The starting design is a 91-residue minibinder that lays its first two helices against a largely helical face of a DUF2019 domain-containing protein from an unclassified Pontibacter.

Starting design: EPISFEEVKFPAAVPAHQFEAIAQVLMKEARKSGGHNGRFIRAVKRVIIRELKVFIEEHPGDDEAEREKAVAKLVRRLKRKIRRLRRRFAQ

Target: MEKDLIEEYKSLAATCARTDYSDKASVKNHNKAVGRMSKIVEKIATGQTPEKTAQFIDLLNIPEHKTSLWAAIHILEKLSVNKENEQKALSVINLAAQGDSADALGYQYWLKNWKQNQK

Folding the sequences together gives this model.
Amino acid sequence: MEKDLIEEYKSLAATCARTDYSDKASVKNHNKAVGRMSKIVEKIATGQTPEKTAQFIDLLNIPEHKTSLWAAIHILEKLSVNKENEQKALSVINLAAQGDSADALGYQYWLKNWKQNQK
Amino acid sequence: EPISFEEVKFPAAVPAHQFEAIAQVLMKEARKSGGHNGRFIRAVKRVIIRELKVFIEEHPGDDEAEREKAVAKLVRRLKRKIRRLRRRFAQ
């Protein structure tokens, strides 16, 4: 059942990286994967296990499949972490938000909304 | 050849990733219509990037439902602008 939520999360990020956005079935599978990733984070948040939370935060060090970016967003949106880890998650997103690619603009938009909701 | 966006689906993913999805899908449809015409494809990319920047500056969507509506409007406007570009390059 709950074999390893962290390994499952990484696998789901890899699934998202393979999405063909022009294929309806691929997008549906992508959306399922995103939903499951959110559920994993919610389980970690409500399980109150320091070890599992620390393992999740370590995903900030894994750039493959945008895993660090997925994790950074989920840490900031769904977990309670100390200021050091909050800043680490923000730095991952700020780096990706640099430039004029559509991807970077998406992170800029997310950061703008994040800053607004912090007050 | 007209550009068709009718059956395109976009992921309901985290907003940060939606912009990449929108750009990828629209570029793929533009390539189908314009082939490998570099000038057309470059113009489409510029329109997408410009409109995404405008969208960010408009600061739409204080909650998730409003953001989804604003993104839908953005996609409709992008589709319209790309169709206009296609017609210009076809002439």

Binder helix 1 runs from P15 and F19, against target Y109, to Q24, V25 and K28, beside the target loop of D20, Y21 and S22. On helix 2, I49, L52, K53 and I56 gather around target L105. Every structure and effect described here comes from computational prediction, with nothing measured. Each mutant is built on the template, the best design so far, and residues belong to the binder unless marked as the target's.

Q: How would you describe the impact of A13→G + K28→H + I49→Y on binding?

A: Strongly negative, the prediction says. H28 loses lysine's salt bridge to target D20 and hydrogen bond to target S22, while Y49 loses contact with target L105. Position 13 only grazes the target either way, so the damage probably lies in the helices.

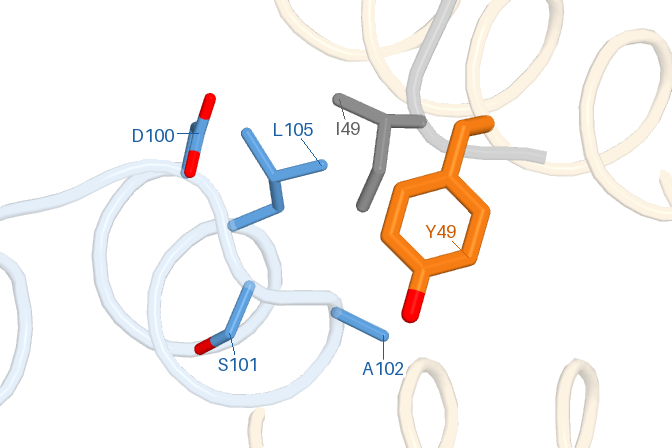
I49→Y beside target S101, A102 and L105, with the old side chain gray, the new one orange and target residues blue. Dashes in these pictures mark polar contacts in a single prediction; the text follows the consensus of the predictions, so the two can differ.

Q: Would A12→V + E57→R make the binder better?

A: Probably not; predicted binding looks unchanged. Loop position 12 swaps a faint contact with target N31 for one with target V34. Position 57 only brushes target K112 with either charge.

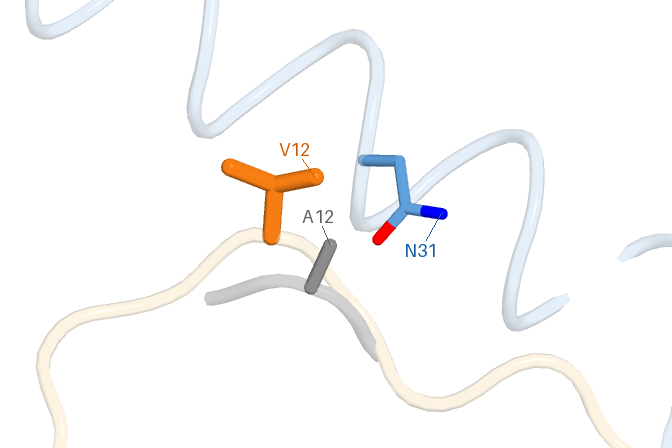
A12→V near target N31.

Q: Does F19→V + I56→P impair binding to the target?

A: Yes, predicted binding is severely impaired. F19 and I56 both rest on target L105 and Y109 in the template, but the mutant cannot be placed reliably. Valine offers less nonpolar surface, and proline may disrupt helix 2.

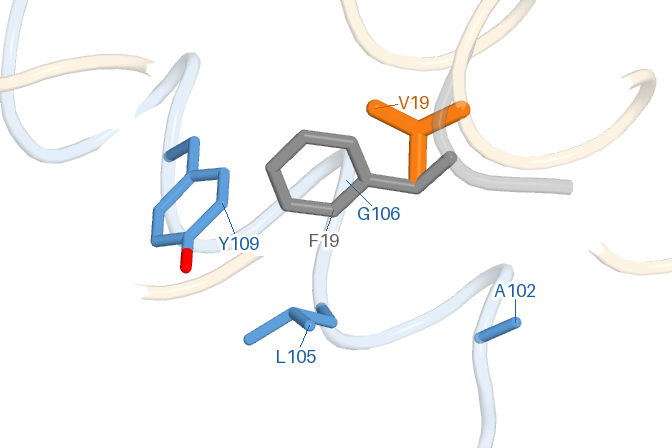
F19→V with target L105, G106 and Y109.

Q: What impact does E7→R + K53→F have on binding?

A: A very negative one is expected. E7 hardly reaches the target, whereas K53 lies against target L105 and forms a salt bridge with target D100, which phenylalanine cannot do. That makes K53→F the likelier cause, though the mutant's placement is too uncertain to show new contacts.

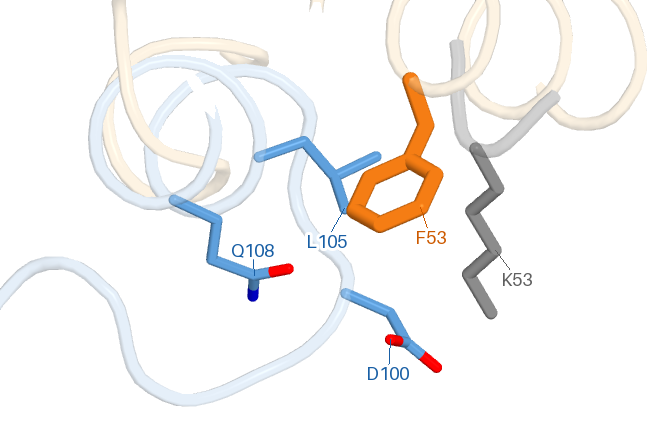
K53→F, overlaid on the template's pose, near target D100, L105 and Q108.

Q: Would E20→T + L52→E improve the binder?

A: Probably not; it looks far worse in the model. T20 hydrogen-bonds to target D103, removing a close pair of like charges, but gives up the salt bridge to target K66. E52 largely withdraws from target A102 and L105, a nonpolar patch that probably suits leucine better than a carboxylate.

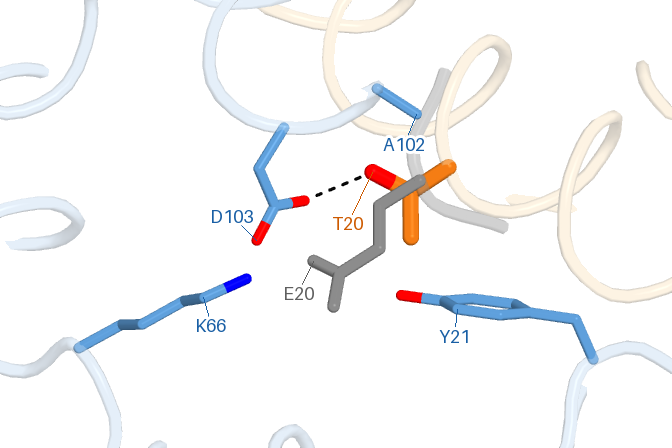
E20→T with target K66 and D103.

Q: Does L52→S + I56→S weaken binding?

A: Yes, sharply, according to the prediction. S52 still meets target L105 but loses target A102. S56 keeps a backbone hydrogen bond to target K112 while leaving target L105 and Y109. Small polar side chains seem unable to cover this greasy surface.

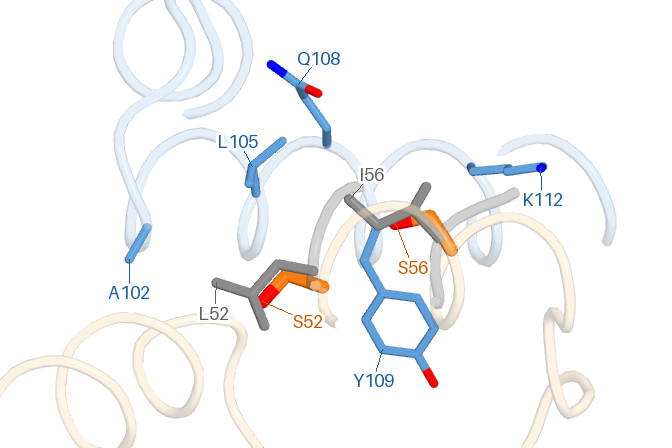
L52→S and I56→S facing target A102, L105, Y109 and K112.

Q: How would you describe the effect of V14→N + D62→L on binding?

A: Positive, as modelled, and this mutant becomes the template. N14 sits more loosely on target W70 and I73 than valine does, L62 gains a glancing contact with target Y109, and E20 now rests on target Y21. These contacts do not clearly explain the gain.

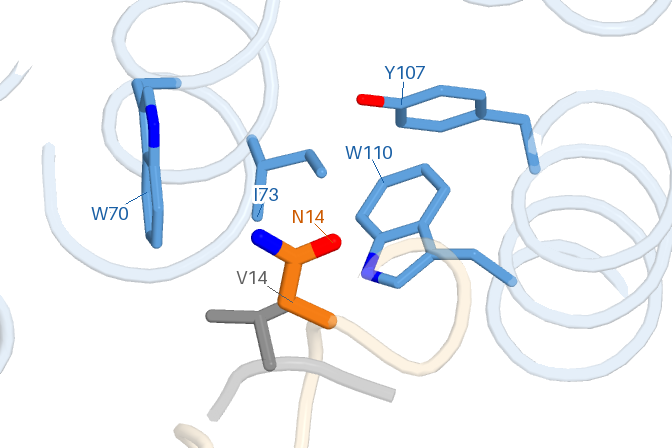
V14→N near target W70, I73 and Y107.

Q: Would F10→Q + A16→I + F19→S make a better binder?

A: Probably not; the computed result is far worse. S19 hydrogen-bonds to the backbone of target A102 and G106, which apparently cannot replace an aromatic ring lying across target L105 and Y109. I16 also shifts from target Y107 to target Y109 and may share the blame. Q10 makes only faint contacts.

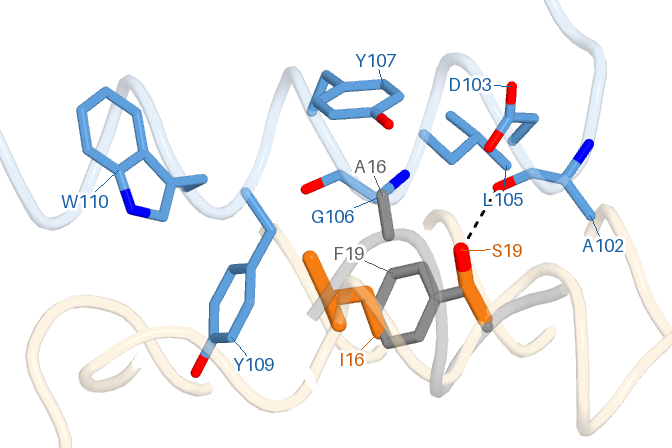
A16→I and F19→S with target A102, L105, G106, Y107 and Y109.

Q: Does P11→K + A12→K + Q24→E impair binding?

A: No; predicted binding is left intact. Both lysines merely skim the target. E24 loses a hydrogen bond to the backbone of target Y21 and brings its charge near target D20, but still leans on the tyrosine, which may be enough.

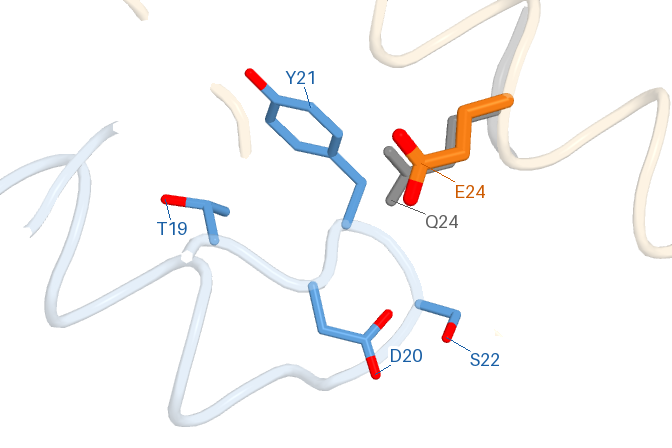
Q24→E beside target D20, Y21 and S22.

Q: What is the impact of E7→D + E57→R on binding?

A: Negligible, by the prediction. Position 7 stays at the fringe, near target K24. In this template E57 forms a salt bridge with target K112, and arginine breaks it, suggesting that the pair is dispensable.

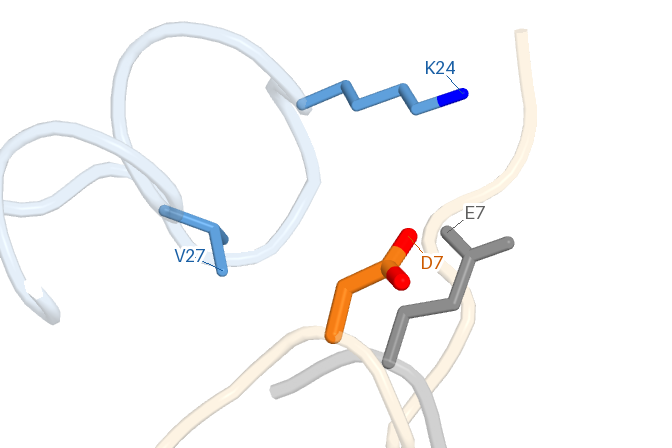
E7→D near target K24 and V27.

Q: Would N14→F + F55→L + E57→Y make the binder better?

A: Probably not; modelled binding looks much worse. F14 nestles against target L69, W70, I73 and Y107, L55 stays on target Y109, and Y57 loses the seemingly dispensable salt bridge. However, F19, E20 and I49 each lose a contact, so added bulk at position 14 may displace the helices.

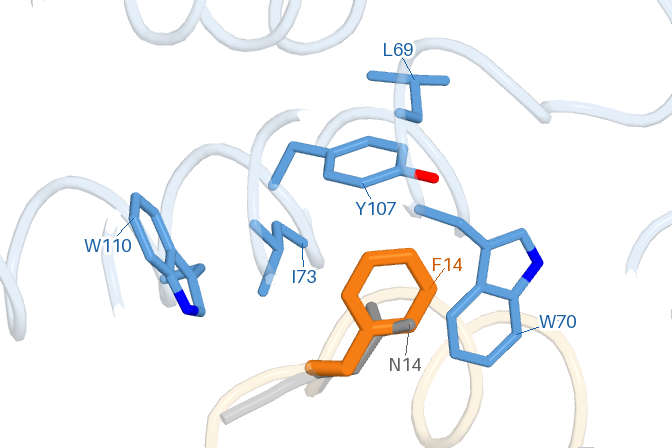
N14→F among target L69, W70, I73 and Y107.

Q: Does A23→E + E57→V + H59→F harm binding?

A: No; binding is expected to hold. E23 settles against target A102, and V57 drops the salt bridge to target K112. F59 preserves the hydrogen bond to target Y109, presumably because it uses the binder's backbone.

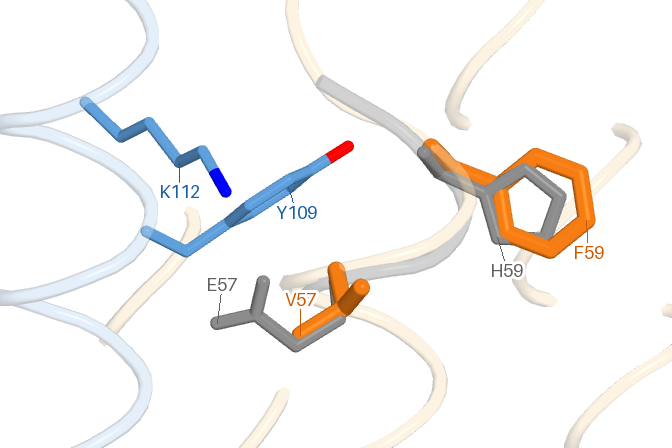
E57→V and H59→F with target Y109 and K112.

Q: How would you describe the impact of K28→H + I56→W?

A: Strongly negative for predicted binding. H28 again loses the polar bonds to target D20 and S22. W56 lies on target Y109 and K112 but leaves target L105, perhaps being too large for isoleucine's place. Either mutation could be responsible.

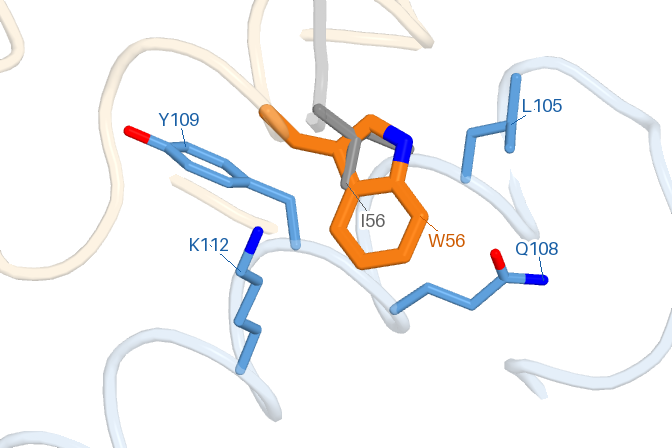
I56→W beside target L105, Y109 and K112.

Q: Would A13→G + R67→E improve the binder?

A: Probably not; it looks about the same in the model. G13 gives up a faint contact with target E77, and position 67 grazes target Y109 with either charge. Small gains around the start of helix 1 may offset losses at I49 and K53.

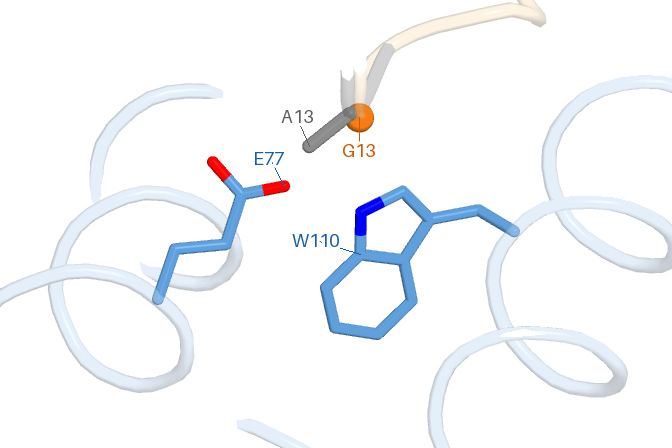
A13→G near target E77 and W110.

Q: Does P15→R + I56→A impair binding?

A: Yes, computed binding is impaired. R15 leaves the rings of target Y109 and W110 for target N113, and A56 keeps target Y109 but falls short of target L105. Both mutations remove nonpolar contact, a plausible reason for the decline.

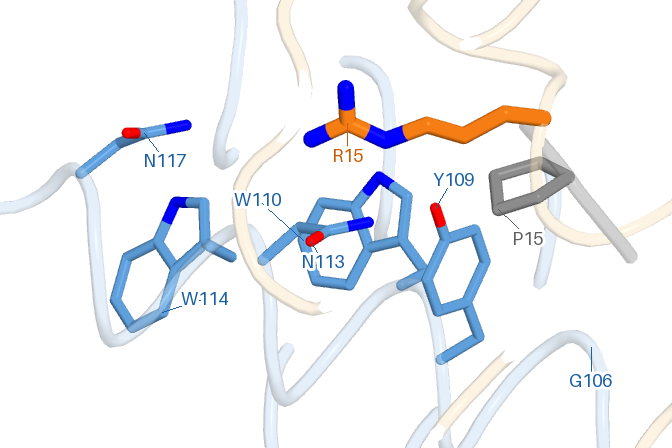
P15→R with target Y109, W110 and N113.

Q: How would you describe the impact of H17→E + G38→E + V71→L on binding?

A: Positive, the prediction says, and all three mutations are kept. Like histidine, E17 rests on target W70, but it adds a salt bridge to target K66, a hydrogen bond to target Y21 and contact with target H30. Positions 38 and 71 make no lasting target contact, so E17 is the likeliest contributor, although it is not tested alone.

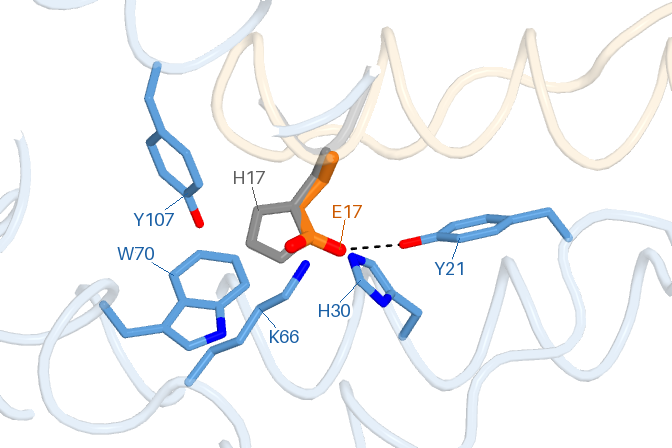
H17→E among target Y21, H30, K66 and W70.

The best design overall carries V14→N + H17→E + G38→E + D62→L + V71→L. It is predicted to bind far better than the starting design, with a confidently modelled interface.

Final design: EPISFEEVKFPAANPAEQFEAIAQVLMKEARKSGGHNERFIRAVKRVIIRELKVFIEEHPGLDEAEREKALAKLVRRLKRKIRRLRRRFAQ

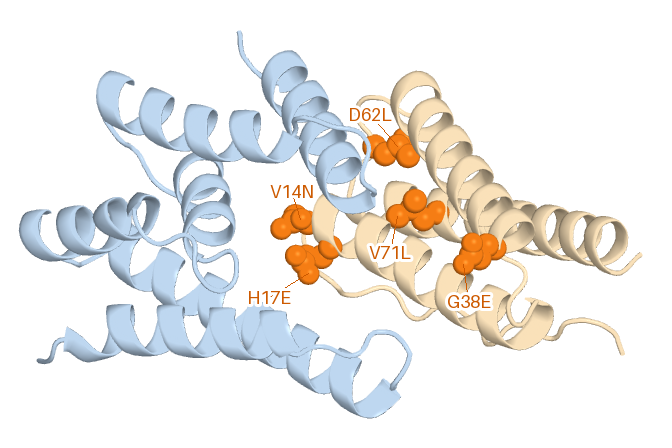
The final complex, with the target pale blue, the binder pale orange and side chains that differ from the start as orange spheres.

Against this target, the predictions favor a fitted nonpolar core: F19, L52 and I56 over target L105 and Y109, with P15 on target Y109 and W110. Around it they favor glutamates at 17 and 20 facing target K66, K28 by target D20 and S22, and K53 by target D100. Positions 11 to 13, 57, 59 and 67 appear more forgiving.

Because the mutations come in groups, each preference is an inference. The predictions argue against small or polar side chains in the core, against proline or tryptophan at 56 and histidine at 28, and against assuming that a larger ring helps simply because it touches more of the target.